# Minibinder design against a ketosteroid isomerase-like protein

The target was a ketosteroid isomerase-like protein from Actinomycetes.

Target sequence: MLAFADKFFAVVSAGDIETLKTLYHDDVAVWHNYEEHEQNKEENLETLGSIPRRYDSFDYADARCVAIAGGFLRQHVIHASRNGKKAVIPAILRVYVDEGKVRRIEEYFDRGQLTAALT

Starting binder sequence: SIFDKLLEAAKNGKSPKDYEEQLEKLLKAPGTPDPDDAKMKLDYIVDQASGAIAGKLFDLSQKAVEKIKNQ

This is the structural model for those sequences.
């Protein structure tokens, strides 16, 4: 489980959308604490694929991961920059994994703090 | 304001069409906005969007800022 978690976030961090497609179930759902709409596979791939365009840099640091029933919990710190400004935002994710693929992601972070730091 | 309408369009999150329409109004409005101010406001607005359309709204906003700069 933890090796899969490391691979998954290495792929996300690299912006490797083609590999990421193979790591998602076709019916994957991605939920964020700051919106009611759950993203499907196509929507989430667009979200993650757009990060290199929307930020000057976007990196994960201080990752801590624990295996749980049906997947893993990951804590990390988002380091983002845009227009000479920097944000340092803690995040936690519950990731549901079955049959070697991601079924669901529940991600919590303060989007208000991110926006305030970068504007 | 046009920026308030852009923010509403971004938050409603169903399609980039309403956002694109408001950007066209911004570009046709009398008085060319300052490109740096417009970029800052549009970056903030895109941050409020659903992630599902944020990439498209960012691309539209960048094109609008480039058009403002070239006036």
């Amino acid at each position: 489980m933890l090796a899969f978690a490391d691979k998954f976030f290495a792929v996300v961090s690299a912006g490797d959308i083609e590999t990421l497609k193979t790591l998602y179930h076709d019916d994957v759902a991605v939920w964020h604490n700051y919106e009611e709409h759950e993203q499907n596979k196509e929507e989430n791939l667009e979200t993650l694929g757009s990060i290199p365009r929307r930020y000057d840099s976007f990196d994960y640091a201080d990752a801590r991961c624990v295996a749980i029933a049906g997947g893993f919990l990951r804590q990390h710190v988002i380091h983002a920059s845009r227009n000479g400004k920097k944000a340092v935002i803690p995040a936690i994710l519950r990731v549901y994994v079955d049959e070697g693929k991601v079924r669901r992601i529940e991600e919590y972070f303060d989007r208000g703090q991110l926006t305030a730091a970068l504007t | 304001s046009i920026f308030d309408k852009l923010l509403e369009a971004a938050k409603n999150g169903k399609s980039p069409k309403d956002y694109e329409e408001q950007l066209e109004k911004l570009l046709k409005a009398p008085g060319t906005p300052d490109p740096d101010d417009a970029k800052m406001k549009l970056d903030y607005i895109v941050d409020q969007a659903s992630g599902a359309i944020a990439g498209k709204l960012f691309d539209l906003s960048q094109k609008a800022v480039e058009k403002i700069k070239n006036q």

All structures and binding outcomes here were computed, and none were measured.

## The third helix and its flanking loops

Swapped into the starting binder, the first parent sequence, Met40 to Gln left predicted binding about the same. In the binder's third helix, methionine had rested against target Thr119, whereas glutamine found no lasting partner. That contact therefore seemed dispensable.

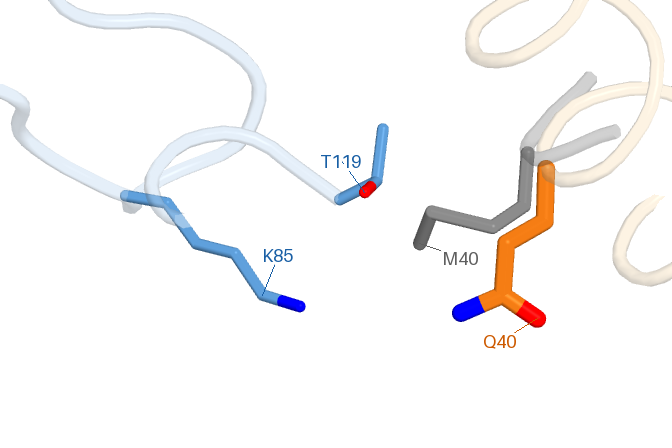
Met40 to Gln near target Lys85 and Thr119, with the old side chain gray, the new one orange and target residues blue. Here and below, any dashes link polar atoms that lie close in one sampled model; the description keeps to bonds found in a majority of the models.

In the presence of Pro33 to Lys, modelled binding appeared unaffected. Neither residue at this binder loop position engaged the target steadily, so the added charge probably lay too far away to matter.

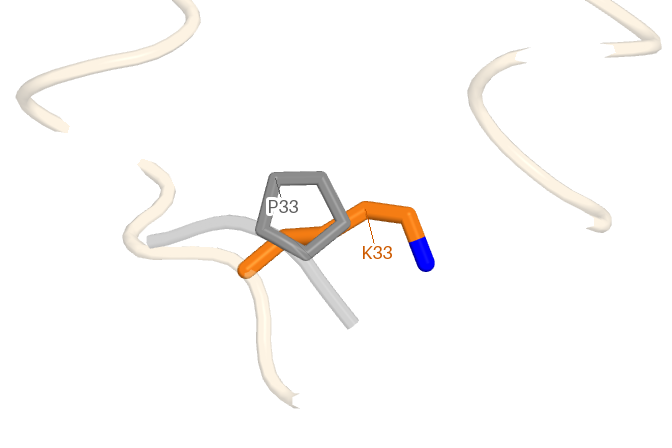
Pro33 to Lys, with no target residue near enough to draw.

Following Ala52 to Pro, early in the fourth helix, predicted binding was essentially unaltered. Proline still touched target Glu43 and reached target Gln39, but gave up alanine's backbone hydrogen bond to target Thr47. Hydrogen bonding to target Glu35 passed from binder Ser50 to the Gly51 backbone. These gains and losses may have cancelled.

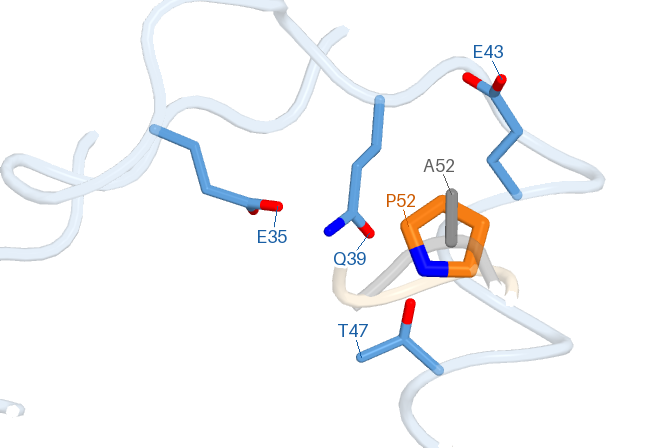
Ala52 to Pro among target Glu35, Gln39, Glu43 and Thr47.

For this binder, Asp47 to Asn was predicted to be neutral. This third-helix position traded its salt bridge with target Arg82 for a backbone hydrogen bond to target Thr115 and contact with target Thr119. Neighboring contacts also shifted, and the salt bridge appeared replaceable.

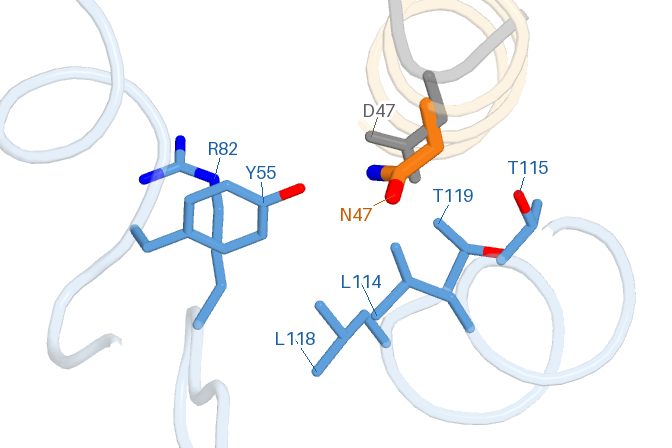
Asp47 to Asn near target Arg82, Thr115 and Thr119.

Against the parent sequence, the Ser50 to Thr variant was predicted to bind far more weakly. Serine, in the loop between the third and fourth helices, had hydrogen-bonded to target Glu35. Threonine retained a hydroxyl, yet the variant could not be placed reliably on the target. Its branched side chain may have suited the turn poorly.

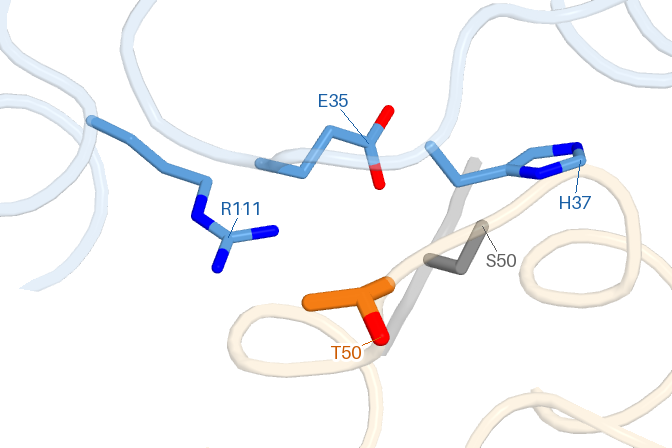
Ser50 to Thr, overlaid on the parent's pose, near target Glu35, His37 and Arg111.

Computed binding after Asp4 to Glu and Ala52 to Asp was reduced. Binder position 4, in the first helix, had no stable target contact before or after. Asp52 brought a negative charge beside target Glu43, and binder Ser50 lost its bond to target Glu35. Repulsion was the likeliest explanation, although neither mutation was tried alone.

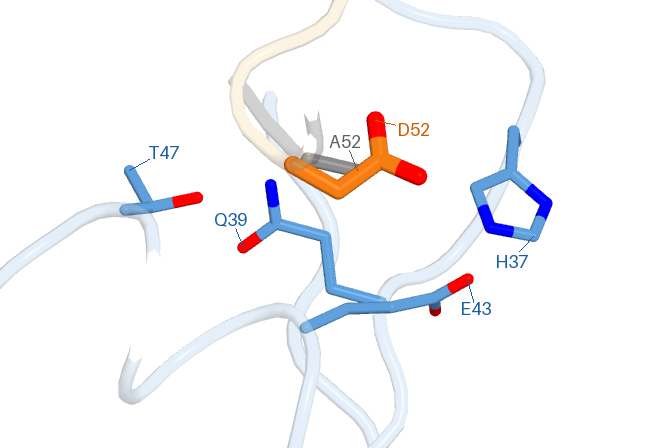
Ala52 to Asp beside target His37, Gln39, Glu43 and Thr47.

## Contacts with target Arg53, Arg82 and Thr115

Introduced together, Asp43 to Thr and Asp47 to Asn severely impaired predicted binding, leaving no dependable complex. Binder Asp43 had touched target Arg82 and hydrogen-bonded to target Asn83. Since Asn47 alone was tolerated, the damage probably came from Thr43 or from removing both acids near target Arg82.

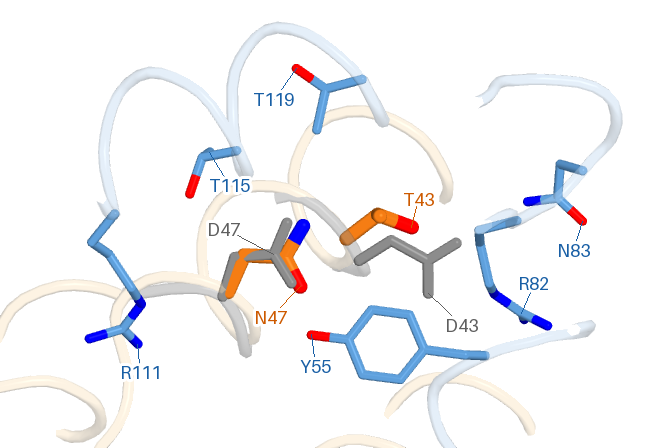
Asp43 to Thr and Asp47 to Asn near target Arg82, Asn83 and Thr115.

With Met40 to Ser and Asp47 to Glu, modelled binding appeared greatly diminished. The original residues had met target Thr119 and Arg82, respectively, but the variant's placement was too uncertain to assign contacts. Keeping a negative charge at binder position 47 was evidently insufficient, though either mutation could have been responsible.

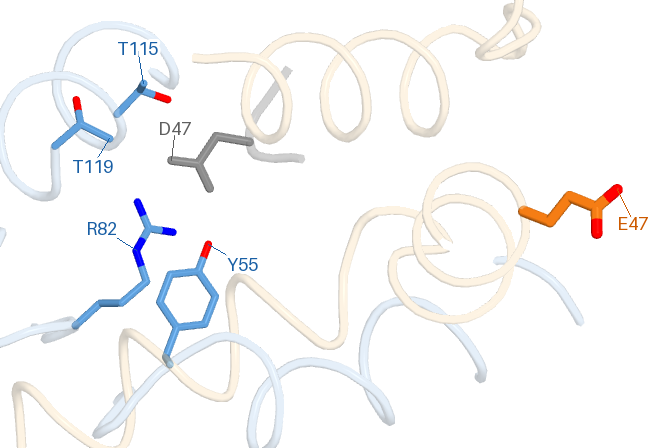
Asp47 to Glu, overlaid on the parent's pose, near target Arg82, Thr115 and Thr119.

Following Tyr44 to Thr and Phe58 to Tyr, predicted binding was much the same. In the third helix, the smaller Thr44 kept contact with target Thr119 but no longer reached target Thr115. In the fourth, Tyr58 lay against target Arg53 and Arg54, as phenylalanine had, and added a hydrogen bond to the former's backbone. The mutations may each have been neutral or may have offset one another.

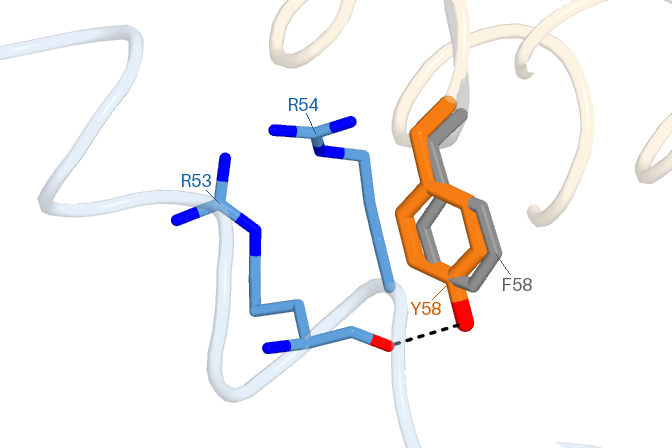
Phe58 to Tyr beside target Arg53 and Arg54.

For this binder, Asp47 to Gly with Ala52 to Pro helped predicted binding, and the variant replaced the starting design as the parent sequence. Gly47 gave up the salt bridge with target Arg82 and made a backbone hydrogen bond to target Thr115, against which binder Gln48 now also packed. Pro52 again touched target Gln39 and Glu43. Because proline alone had been neutral, glycine probably mattered, by itself or in combination. Asn47 had made the same backbone bond without benefit, so glycine's small size may have allowed a closer fit.

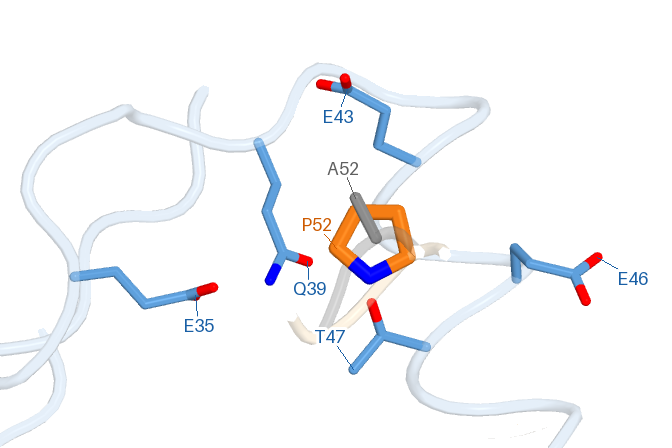
Ala52 to Pro with target Glu35, Gln39, Glu43, Glu46 and Thr47.

Compared with this new parent sequence, the Phe58 to Tyr variant was predicted to bind more weakly. The ring stayed against target Arg53 and Arg54 but left target Arg82, while binder Asp43 lost its salt bridge to that arginine and its hydrogen bond to target Asn83. The hydroxyl, tolerated earlier alongside Thr44, seemed to disturb this patch in the new background.

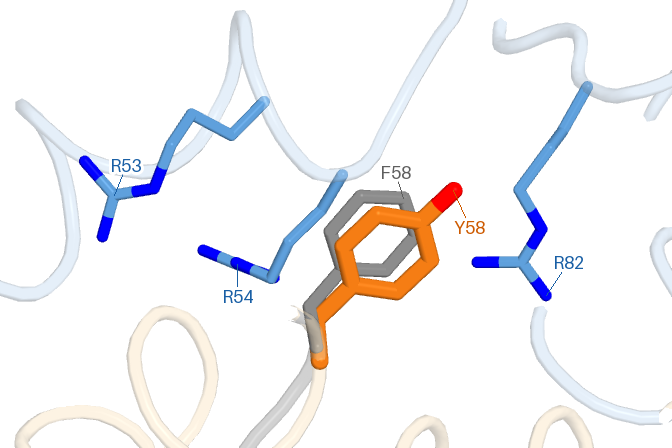
Phe58 to Tyr among target Arg53, Arg54 and Arg82.

Computed binding after Asp59 to Gln fell sharply. Aspartate in the binder's fourth helix had formed a salt bridge with target Arg53, and no convincing complex emerged with neutral glutamine. The charge pair was probably an important anchor.

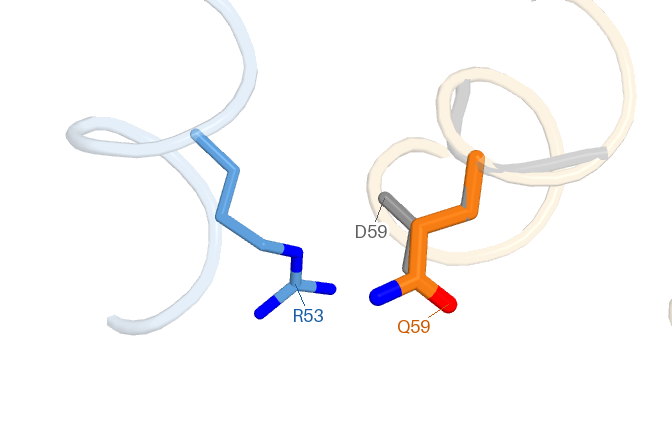
Asp59 to Gln, overlaid on the parent's pose, beside target Arg53.

## The turn facing target Arg111

Swapped into the parent sequence, Gly47 to Lys and Gln48 to Ser strongly impaired predicted binding. The original residues had hydrogen-bonded to target Thr115 and Arg111, whereas the variant had no reliable placement. A long, positive lysine may have been crowded or repelled by nearby target arginines, but its effect was not separated from serine's.

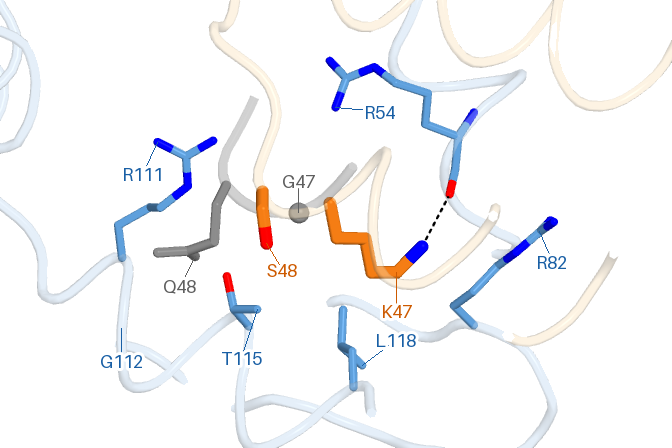
Gly47 to Lys and Gln48 to Ser near target Arg54, Arg82, Arg111 and Thr115.

In the presence of Gln48 to Asn, modelled binding appeared enhanced, and the mutation was carried forward. At the end of the third helix, asparagine kept the backbone hydrogen bond to target Arg111 but lost glutamine's hydrogen bond and packing with target Thr115. The contacts alone did not explain the gain.

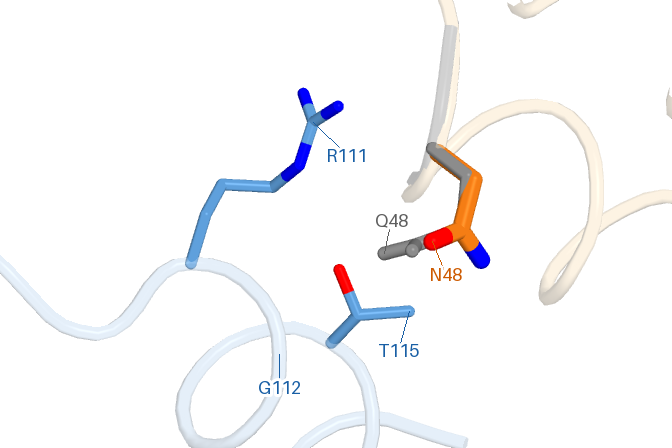
Gln48 to Asn beside target Arg111, Gly112 and Thr115.

Following Ser50 to Pro and Pro52 to Ala, predicted binding was enhanced, and both mutations entered the parent sequence. Serine had by then only grazed target Glu35, and Pro50 lightly brushed target Glu35 and Arg111. Ala52 left target Gln39 but regained the backbone hydrogen bond to target Thr47, consistent with restoring the amide hydrogen that proline lacks. Further off, binder Lys39 hydrogen-bonded to target Asn83, and binder Met40 settled against target Asn83 and Thr119. Proline may have stiffened the loop in a useful shape that threonine disfavored, but neither mutation could be credited alone.

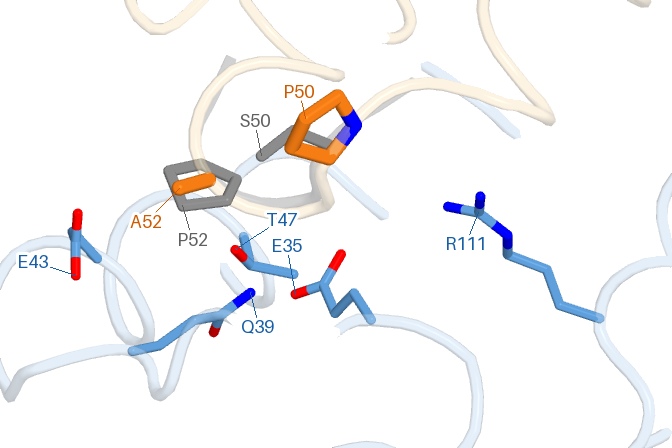
Ser50 to Pro and Pro52 to Ala near target Glu35, Glu43, Thr47 and Arg111.

## The fourth helix against the target's arginines

For this binder, Phe58 to Pro with Gln62 to Met greatly hindered predicted binding. Phe58 had lain against target Arg53, Arg54 and Arg82, while Gln62 only skimmed the last of these. The variant gave no trustworthy complex. Proline removed the aromatic ring and may have distorted the helix, although methionine could also have contributed.

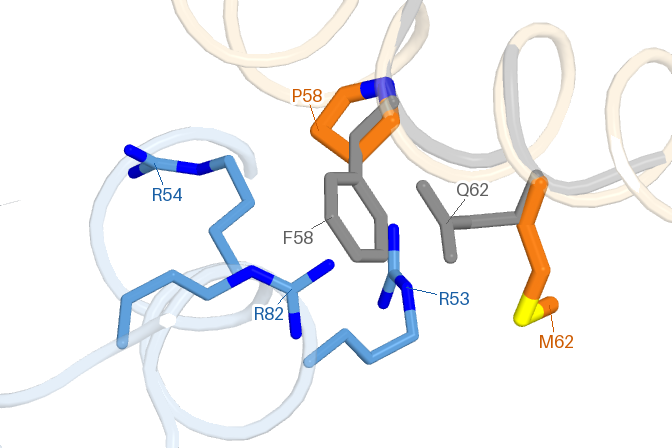
Phe58 to Pro and Gln62 to Met, overlaid on the parent's pose, near target Arg53, Arg54 and Arg82.

Against the parent sequence, the Phe58 to Asn variant was predicted to bind far more weakly. Without the ring against the target's arginines, the binder's position became uncertain. This single mutation suggested that their long side chains and flat charged ends needed a broad surface that small, polar asparagine could not supply.

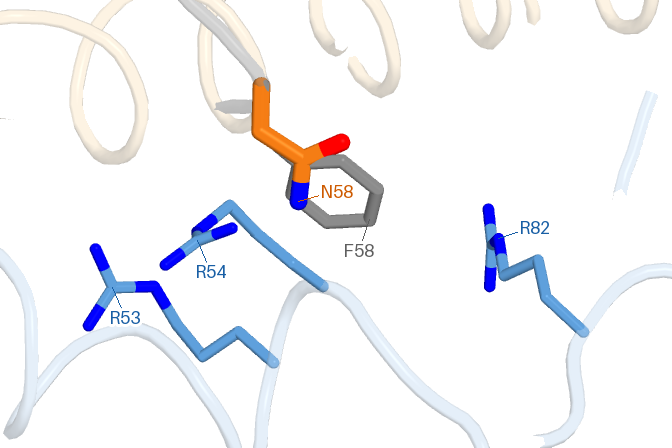
Phe58 to Asn, overlaid on the parent's pose, near target Arg53, Arg54 and Arg82.

## The whole interface

The best design carried Asp47 to Gly, Gln48 to Asn and Ser50 to Pro, with Ala52 restored. Its interface was modelled with confidence, and it was predicted to bind far better than the starting binder.

Final binder sequence: SIFDKLLEAAKNGKSPKDYEEQLEKLLKAPGTPDPDDAKMKLDYIVGNAPGAIAGKLFDLSQKAVEKIKNQ

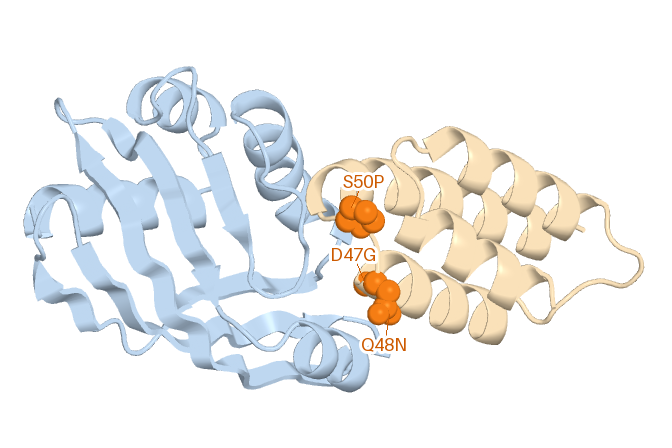
The final complex, with the target pale blue, the binder pale orange and side chains that differ from the start as orange spheres.

The predictions favored a compact binder turn that bonded through its backbone: Gly47, Asn48 and Ala49 to target Arg111, Gly47 also to target Thr115, Gly51 to target Glu35, and Gly51 and Ala52 to target Thr47. Within it, they preferred Pro50 paired with Ala52.

Around the turn, they favored phenylalanine at binder position 58 against the target's arginines, an acid at 59 for target Arg53, and probably an acid at 43 for target Arg82 and Asn83. Binder positions 40 and 44 added packing but tolerated glutamine and threonine, respectively.

The predictions argued against binder Thr50, Asn58 and Gln59, and against Tyr58 in the Gly47 and Pro52 background. Less certainly, because the evidence came from paired mutations, they also disfavored an acid at binder position 52, long charged side chains at 47, threonine at 43 and proline at 58.